Target, plasmid stabilization protein from Devosia (possibly one domain of it): MPLKIKRLPLARADRLDIWLHIAADNISAADRLTDRLDEIVHRLSEFPEAGPSRPELGAGIRLYPVDNFLIFYRVAGDAIEIVRILHAARDITPDLLSD
Binder, starting nanobody (VHH): QVQLVESGGGLVQAGDSLRLSCAASGRTSSVYAMGWFRQALGKEREFVAVINWTRGSTYYTDSVKGRFTISRDNAKNTVYLQMNSLKPEDTAVYYCARMDSGRTGRPPDYDEYVYWGQGTQVTVSS

Folding the sequences together gives this model.
């Protein structure tokens, strides 16, 4: 049974920001990427251990790559929490994952 | 109860500028994005611009790019639309709209916006 999906405030802002930046150049590409991100989040709710663990970024943090982006998430009770969605080239530190 | 109140509309000449304001009241902890839509007489409501409330990133419909600027002041819970080089085709009722957290649809889709203002008329004569 899939976990509930919780998108934390920063992850929601990240997803919106991704769409806005890509859509300025190509609205179809923005739609395709956000659809893929949503699909992967659903798959992670079914298989929450699919992404490798990254405890150096925070307790329980896992990541999963989608194109040039990384989904950062963790399991919290009966939910999968989407913490951030960040470009893979970005310098990722624990304070970037703070809500 | 959330309220959105637009102001700044009016009658202007082609080439003029106007600045619309939209003041939000009520609880704002769940504001995700603020947008402007417009509806010309006999037409469907169309997307104009959106701003990511926390990040300030923006997106515009093609017909207003380079002429209109959306901005916000988080401390005043206010969003603005600066409209430069106005054309008669910009004549419409302009609506402020709010997208709350939890929405995952496309920003141009008006169904993604939960709260709407009453609208302010902008009329551009040639």
């Amino acid at each position: 049974m899939p976990l509930k999906i919780k998108r934390l405030p920063l992850a929601r802002a990240d997803r919106l920001d991704i769409w806005l930046h890509i859509a300025a150049d190509n609205i179809s590409a923005a739609d395709r990427l956000t659809d893929r991100l949503d699909e992967i989040v659903h798959r992670l709710s079914e298989f929450p251990e699919a992404g490798p663990s990254r405890p150096e970024l925070g307790a329980g943090i896992r990541l999963y790559p989608v194109d040039n982006f990384l989904i950062f998430y963790r399991v919290a009770g009966d939910a999968i929490e989407i913490v951030r969605i960040l470009h893979a080239a970005r310098d990722i530190t624990p304070d970037l994952l703070s809500d | 109860q959330v309220q959105l109140v637009e102001s700044g509309g009016g009658l202007v000449q082609a080439g003029d500028s106007l600045r619309l304001s939209c003041a939000a009241s009520g609880r704002t902890s769940s504001v995700y994005a603020m947008g402007w839509f417009r509806q010309a007489l006999g037409k469907e409501r169309e997307f104009v611009a959106v701003i990511n409330w926390t990040r300030g990133s923006t997106y515009y419909t093609d017909s207003v790019k380079g002429r209109f600027t959306i901005s916000r002041d988080n401390a005043k819970n206010t969003v603005y639309l600066q409209m430069n080089s106005l054309k008669p085709e910009d004549t419409a009722v302009y609506y402020c709209a709010r997208m709350d957290s939890g929405r995952t649809g496309r920003p141009p889709d008006y169904d993604e916006y939960v709260y709407w203002g009453q609208g302010t008329q902008v009329t551009v004569s040639s």

Everything reported here, structures and outcomes alike, is computed rather than measured, and whether any of these designs really binds is unknown. Residues are numbered sequentially along each chain as shown, so the antibody numbers follow no standard scheme. Each design is compared with the working design, meaning the best one so far, and its mutations are carried forward only if it is predicted to bind more tightly.

The site lies mostly on target helices. One part is greasy, with L16, W19, L20, A23, A24 and I27. Around it sit charged residues: R12 and R15 on one hand, D14, D17, D31 and D38 on the other. P9, L10 and A13 add a small nonpolar edge, and R7 comes from a strand.

In the starting nanobody, Y32 in CDR1 hydrogen-bonds to the backbone of the target's R12 and packs against R12 and L16. In CDR2, N52 bonds to the backbone of the target's A13, R55 forms a salt bridge with D14, S57 bonds to D17, and Y59 covers W19, L20, A23 and A24. In CDR3, S101 rests on R12, T104 meets R7 and R15, R106 pairs with D31, P107 lies on W19 and L20, and P108 lies on W19.

## Design 1: S57Y + S101N + P107T

Following S57Y + S101N + P107T, this binder is predicted to bind the target far less tightly. In the working design, S57 hydrogen-bonds to the target's D17, S101 packs against R12, and P107 covers W19 and L20. The model cannot place any of the three replacements reliably, so no new contacts can be read. One plausible factor is that threonine is more polar than proline, and so suits the greasy W19 and L20 less well. The three changes cannot be separated.

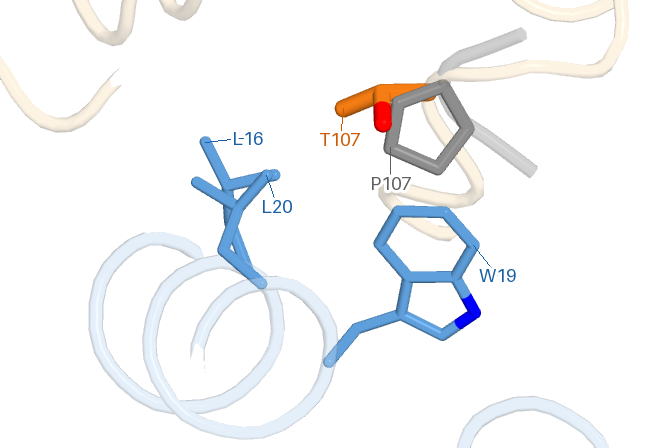
Close-up of P107T, with the old side chain gray, the new one orange and the target's L16, W19 and L20 blue. In every panel, a dashed line is a polar contact in that particular model; some don't hold up in repeat predictions, and the text doesn't count them.

## Design 2: R55D + R106N

Following R55D + R106N, this binder binds the target far more weakly, according to the prediction. Binder R55 starts out bonded to the backbone of the target's L10 and salt-bridged to D14, although the target's R84, also positive, is close by. Binder R106 is salt-bridged to the target's D31. Neither new side chain is placed with confidence. The likely problem is charge: aspartate puts a negative group near the target's D14 and D17, while asparagine has no charge to offer D31.

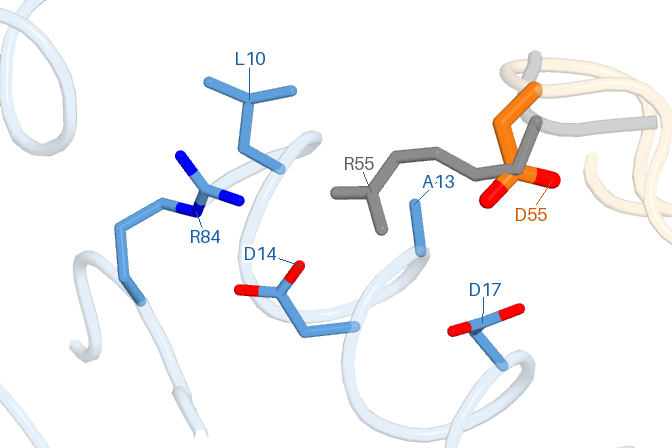
Close-up of R55D, with the target's L10, A13, D14, D17 and R84.

## Design 3: G102Y + G105P

It is G102Y + G105P that is being evaluated, and the resulting binder is predicted to be a tighter binder of the target than the working design. Y102 touches the target's R12 only lightly, just as G102 did. P105 now makes a backbone hydrogen bond to the target's R15, a bond that T104's backbone made before. T104 instead packs against R15 and D38, and R106 gains contact with W19. This wider contact from CDR3 may account for the gain, though the two mutations were not tested apart. Both are carried forward.

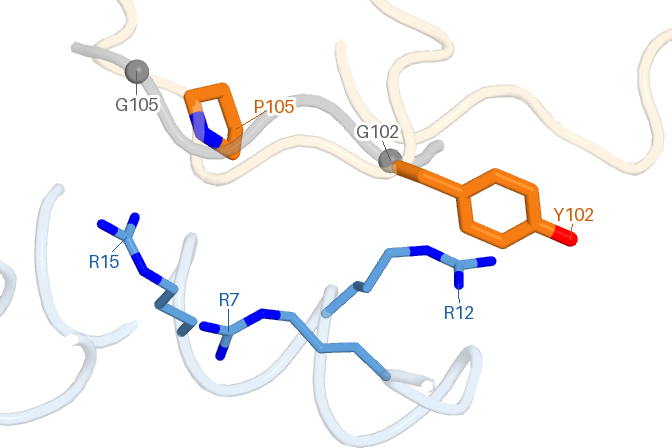
Close-up of G102Y and G105P, with the target's R7, R12 and R15.

## Design 4: R55L + S101A

Following R55L + S101A, this binder will, by prediction, bind the target more tightly. The arginine's salt bridge to the target's D14 and its bond to the backbone of L10 are gone, and so is its closeness to the positive R84. L55 keeps the packing on A13 and D17, and neighboring T54 now packs on A13 as well. A101, like S101 before it, only grazes R12. Perhaps a nonpolar side chain suits the ground beside A13 better than a charged one, but S101A came along too. Both mutations join the working design.

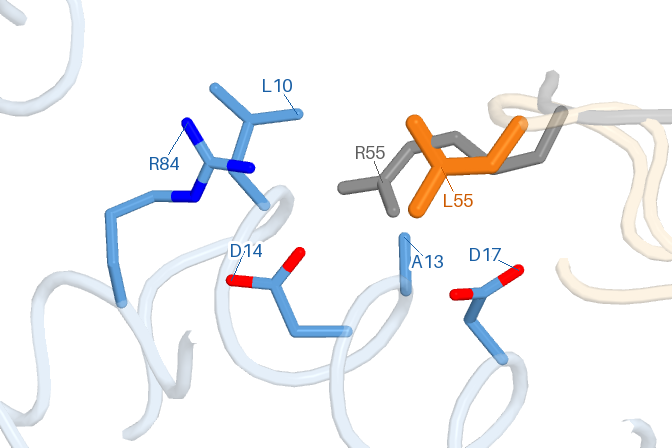
Close-up of R55L, with the target's L10, A13, D14, D17 and R84.

## Design 5: Y102G + T104R

Following Y102G + T104R, this binder binds the target about as strongly as before, in the model's estimate. Y102 had no lasting contact to lose, and G102 brushes R12. T104 had packed against the target's R7, R15 and D38 and hydrogen-bonded to D38. R104 gives that up for a salt bridge with the target's D35, but its charge sits near R15, which is also positive. Attraction and repulsion may roughly cancel. With no gain predicted, Y102 and T104 stay in the working design.

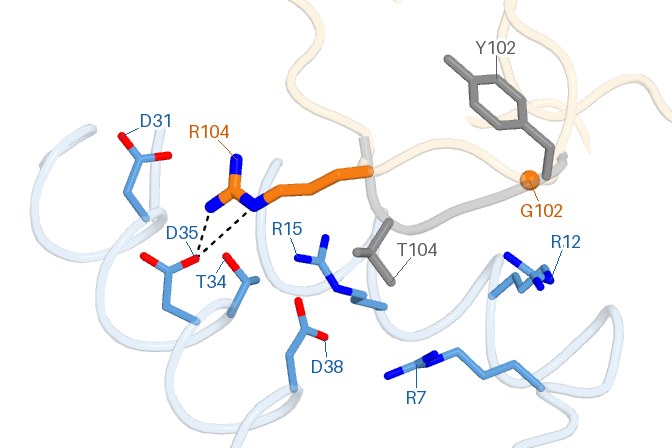
Close-up of Y102G and T104R, with the target's R7, R12, R15, D31, T34, D35 and D38.

## Design 6: S57T + R106M + P108A

It is S57T + R106M + P108A that is being evaluated, and the resulting binder is predicted to be a much looser binder of the target than the working design. T57 keeps the hydrogen bond to the target's D17 and adds packing on D17 and L20. M106 still lies on W19 but, being uncharged, cannot pair with D31. A108 loses P108's contact with W19. The lost charge pair and the smaller side chain at 108 are the likelier causes, though the three mutations came together.

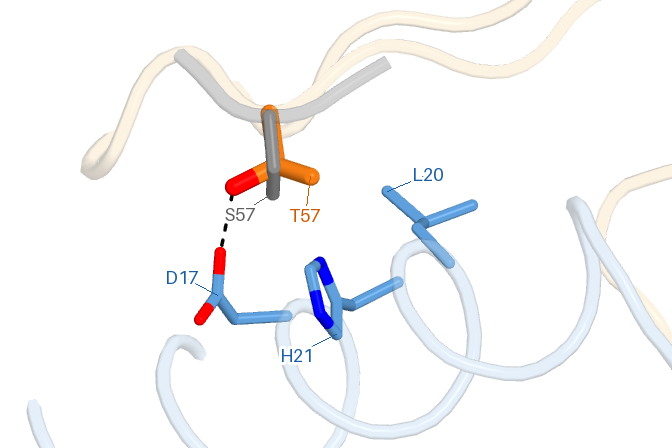
Close-up of S57T, with the target's D17, L20 and H21.

## Design 7: Y59F + R106G

Following Y59F + R106G, this binder will, the model predicts, bind the target far less tightly. F59 holds all of Y59's packing on the target's W19, L20, A23 and A24 and reaches I27 too. G106, with no side chain, gives up both the packing on W19 and the salt bridge with D31. Y102 picks up a hydrogen bond to R15, while T104 loses D38 and P107 loses L20. The contacts point to the missing arginine, but they do not clear Y59F.

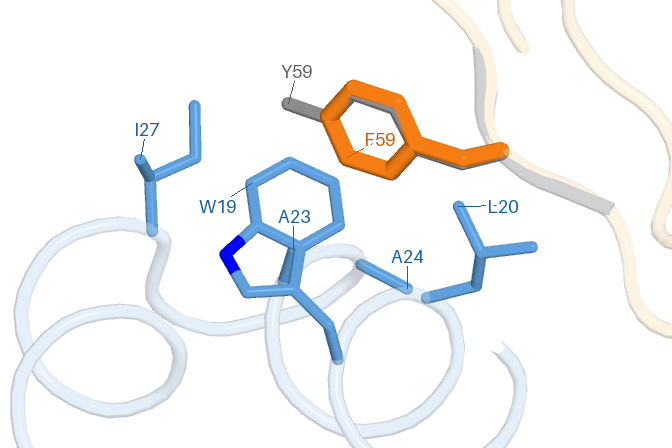
Close-up of Y59F, with the target's W19, L20, A23, A24 and I27.

## Design 8: A33V + R103Y

Following A33V + R103Y, this binder binds the target far more weakly, as computed. V33 packs against the target's L16, which A33 merely brushed, and V31 gains contact with P9 and A13. Y103 has no steady contact, and neither did R103. The one listed loss is Y32's packing on R12. Contacts alone do not explain so large a drop.

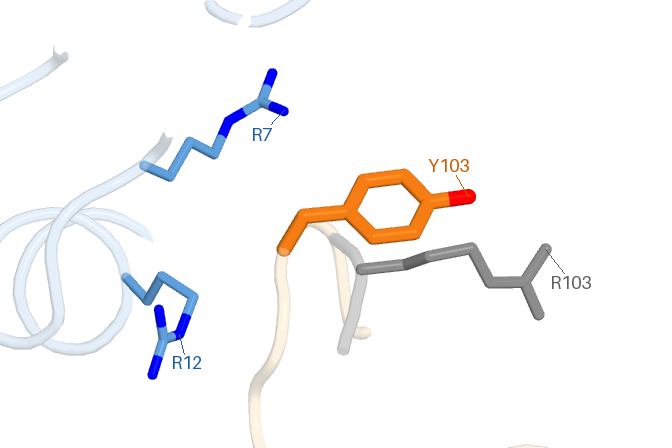
Close-up of R103Y, with the target's R7 and R12.

## Design 9: T54S + S57T + P105F

It is T54S + S57T + P105F that is being evaluated, and the resulting binder is predicted to be a much looser binder of the target than the working design. S54 mostly loses T54's packing on the target's A13, as might be expected of a side chain one methyl smaller. T57 again keeps the bond to D17 and adds packing on D17, L20 and H21. F105 loses the light touch P105 had on R15, and T104 no longer reaches D38. Which mutation matters most is unclear.

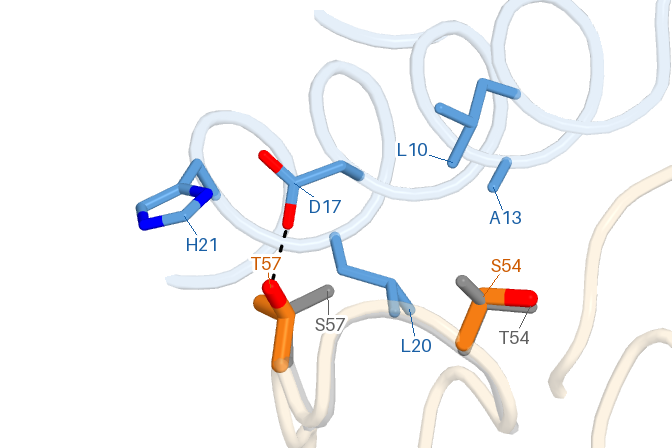
Close-up of T54S and S57T, with the target's L10, A13, D17, L20 and H21.

## Design 10: L55W + Y59E

Following L55W + Y59E, this binder is expected to bind the target far less tightly. W55 appears to gain, keeping A13 and D17 while adding packing on the target's L10 and a hydrogen bond to D14. E59 keeps only A24 of the four residues Y59 covered, losing W19, L20 and A23. A small charged side chain is a poor replacement for an aromatic ring on such a greasy surface, which probably weighs heavily here.

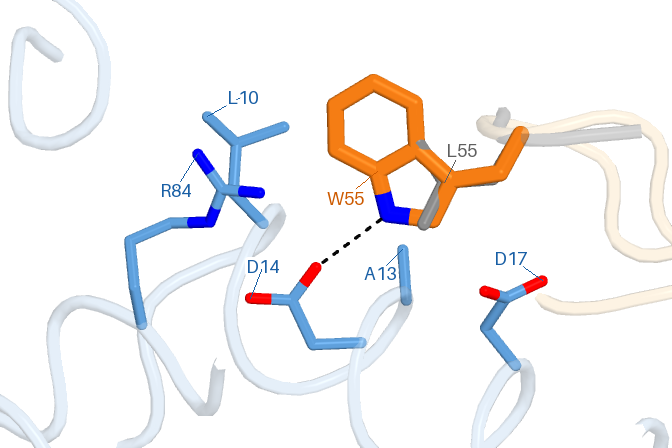
Close-up of L55W, with the target's L10, A13, D14, D17 and R84.

## Design 11: Y32W + S57V

Following Y32W + S57V, this binder binds the target far more weakly in the prediction. Y32 had bonded to the backbone of the target's R12 and packed on R12 and L16, while S57 had bonded to D17. Neither replacement is placed reliably. Valine's side chain cannot hydrogen-bond to D17, which may contribute, but the effect of Y32W cannot be split off.

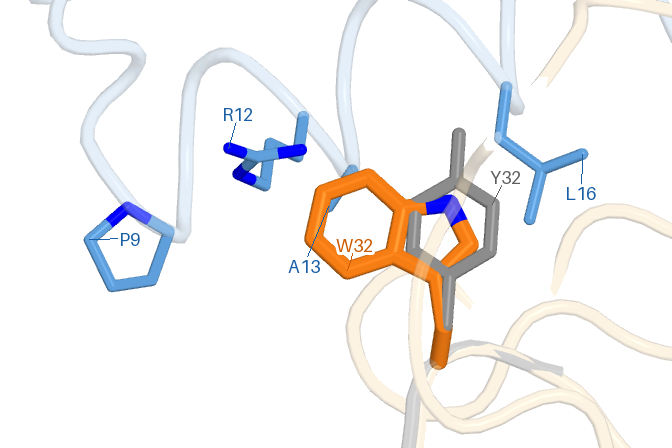
Close-up of Y32W, laid onto the earlier design's pose, with the target's P9, R12, A13 and L16.

## Design 12: L55R + T104Y

It is L55R + T104Y that is being evaluated, and the resulting binder is predicted to be a much looser binder of the target than the working design. R55 regains the bond to the backbone of the target's L10 and forms salt bridges with D14 and D17, again close to the positive R84. Y104 keeps R7 but loses T104's contacts with R15 and D38, including the hydrogen bond to D38. The added salt bridges evidently do not make up for the rest, perhaps in part because of the repulsion from R84.

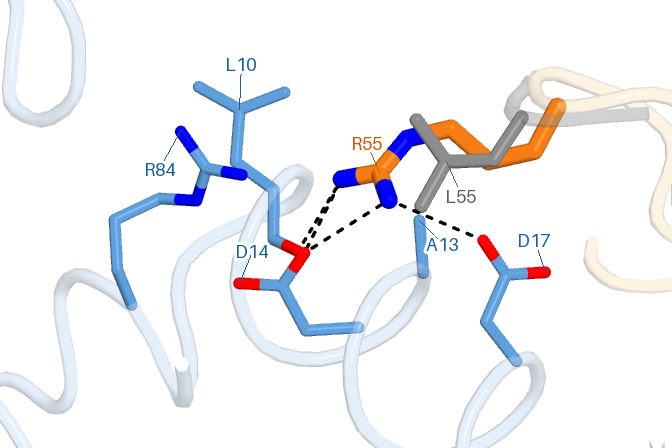
Close-up of L55R, with the target's L10, A13, D14, D17 and R84.

## Design 13: N52S + L55I

Following N52S + L55I, this binder will, by prediction, bind the target less tightly. S52 still packs on the target's L16 but drops N52's hydrogen bond to the backbone of A13. I55 keeps D17 and loses A13, and T54 lets go of A13 as well. Serine's shorter side chain may simply fail to reach, although L55I could share the blame.

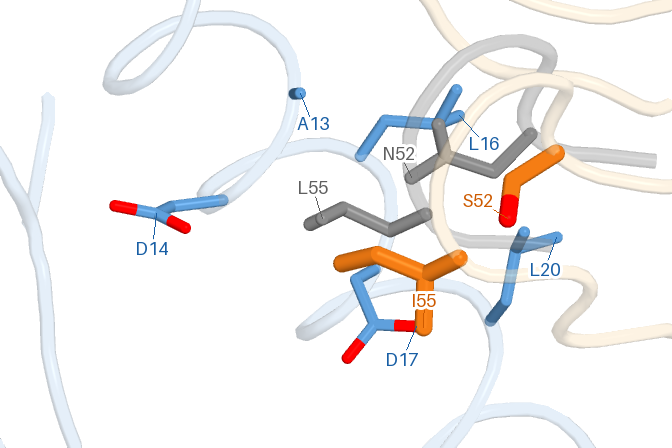
Close-up of N52S and L55I, with the target's A13, D14, L16, D17 and L20.

## Design 14: V31I + Y32N + T54I

Following V31I + Y32N + T54I, this binder binds the target more strongly, the model predicts. I31, like V31, has no steady contact. N32 gives up Y32's bond to the backbone of the target's R12 and its packing on R12 and L16, leaving only faint touches. I54 packs on P9 as well as A13, where T54 reached A13 alone. The larger, nonpolar isoleucine suits those two residues and may drive the gain, but nothing isolates it. All three mutations are carried forward.

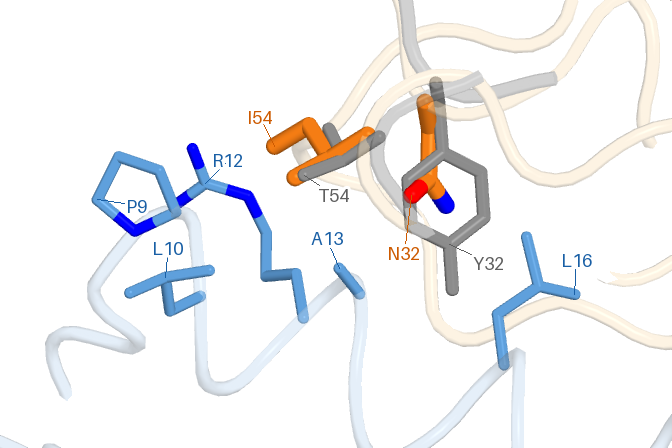
Close-up of Y32N and T54I, with the target's P9, L10, R12, A13 and L16.

## Design 15: S57N + T58R

It is S57N + T58R that is being evaluated, and the resulting binder is predicted to be a looser binder of the target than the working design. N57 packs on the target's D17 and L20 but loses S57's hydrogen bond to D17, which N52 now makes instead. R58 loses the faint touch T58 had on L20. The contacts nearly balance, so they explain the result only weakly.

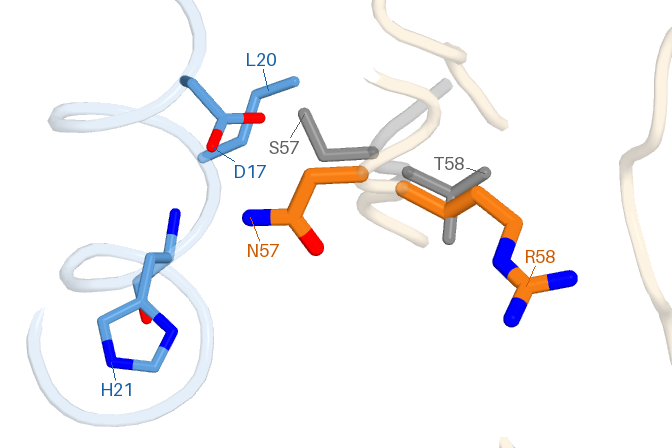
Close-up of S57N and T58R, with the target's D17, L20 and H21.

## Design 16: N32I + N52Q + I54V

Following N32I + N52Q + I54V, this binder is predicted to bind the target far less tightly. Q52 keeps the bond to the backbone of the target's A13 and packs more widely, on A13, L16 and L20. I32 only skims L16. V54, one methylene smaller than I54, loses both P9 and A13, and A101 comes off R12. The lost packing at 54 is a reasonable suspect, not a proven one.

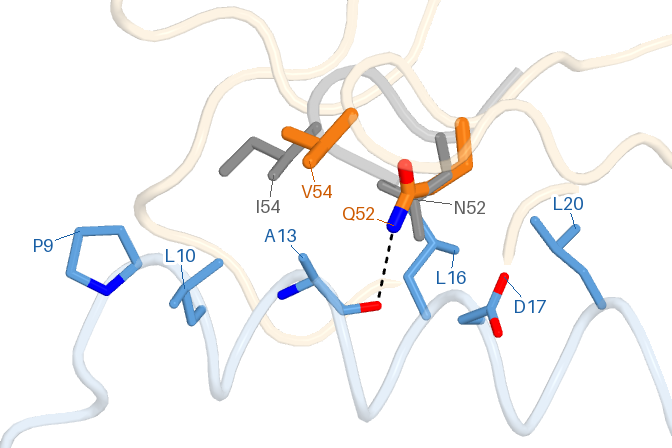
Close-up of N52Q and I54V, with the target's P9, L10, A13, L16, D17 and L20.

## Design 17: L55I + R106I

Following L55I + R106I, this binder binds the target far more weakly, by the model's reckoning. I55 keeps L55's packing on the target's A13 and D17. I106 loses both W19 and the salt bridge with D31, the whole binder shifts on the target, and Y59 comes away from W19 and A23. An uncharged side chain cannot pair with D31, which probably matters most here.

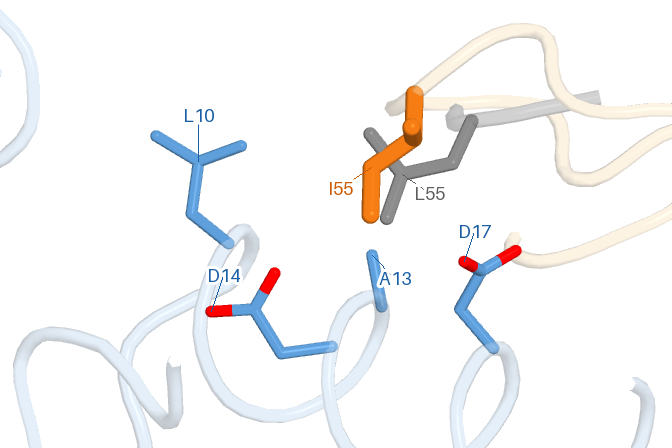
Close-up of L55I, with the target's L10, A13, D14 and D17.

## Design 18: Y59H + P108S

It is Y59H + P108S that is being evaluated, and the resulting binder is predicted to be a looser binder of the target than the working design. H59 stays on the target's W19, L20 and A23 but loses A24 and I27. S108 loses W19, A101 leaves R12, and P105's backbone bond to R15 disappears. Both new side chains are more polar than this greasy patch seems to favor.

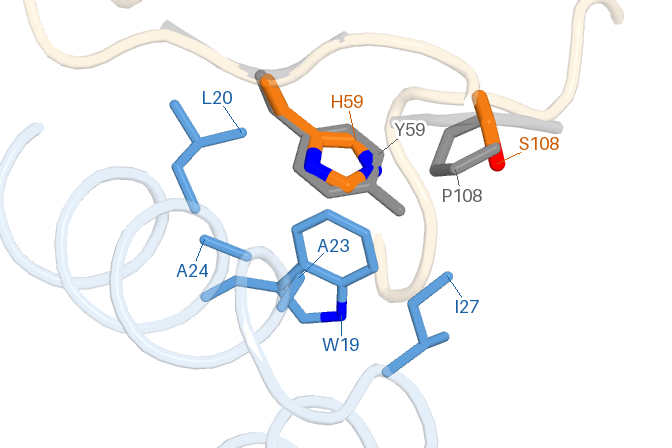
Close-up of Y59H and P108S, with the target's W19, L20, A23, A24 and I27.

## The best design and what this target wants

The overall best is Design 14, which carries V31I, Y32N, T54I, R55L, S101A, G102Y and G105P, and is predicted to bind far more tightly than the starting nanobody.

Final binder: QVQLVESGGGLVQAGDSLRLSCAASGRTSSINAMGWFRQALGKEREFVAVINWILGSTYYTDSVKGRFTISRDNAKNTVYLQMNSLKPEDTAVYYCARMDAYRTPRPPDYDEYVYWGQGTQVTVSS

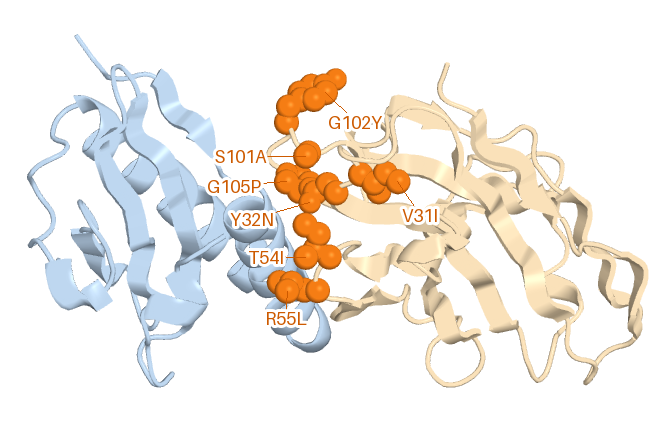
The whole final complex, target pale blue and binder pale orange, with the side chains that differ from the start as orange spheres.

The predictions favor a binder that covers the greasy patch around the target's W19 and L20 and places one positive charge beside D31. Position 59 calls for a broad aromatic side chain; tyrosine is the best found, and glutamate and histidine both lose contacts. Prolines at 107 and 108 suit W19, and every design that replaces either is predicted to be worse. Arginine at 106 is the steadiest lesson: asparagine, methionine, glycine and isoleucine all accompany large predicted losses, though always alongside other mutations.

Position 57 favors a small side chain that hydrogen-bonds to D17. Serine outlasts every replacement, yet threonine keeps that bond and still appears only in weaker designs, so the bond is not the whole story. At 52, asparagine bonds to the backbone of A13, and neither serine nor glutamine improves on it.

Nonpolar side chains seem best at 54 and 55, where isoleucine meets P9 and A13 and leucine meets A13 and D17. An arginine at 55 can gain salt bridges without a better prediction, and an aspartate there faces the target's own acids. Proline at 105 fits the favored loop, while position 104 tolerates change unevenly: arginine comes out level, tyrosine does not. Position 32 appears not to need its tyrosine, since asparagine sits in the best design with hardly any contact.

What to avoid, then, is polar or acidic side chains against W19 and L20, the loss of the charge facing D31, and the assumption that more contacts always mean a better design. Most mutations were tried in company, so the credit given to any single one remains tentative.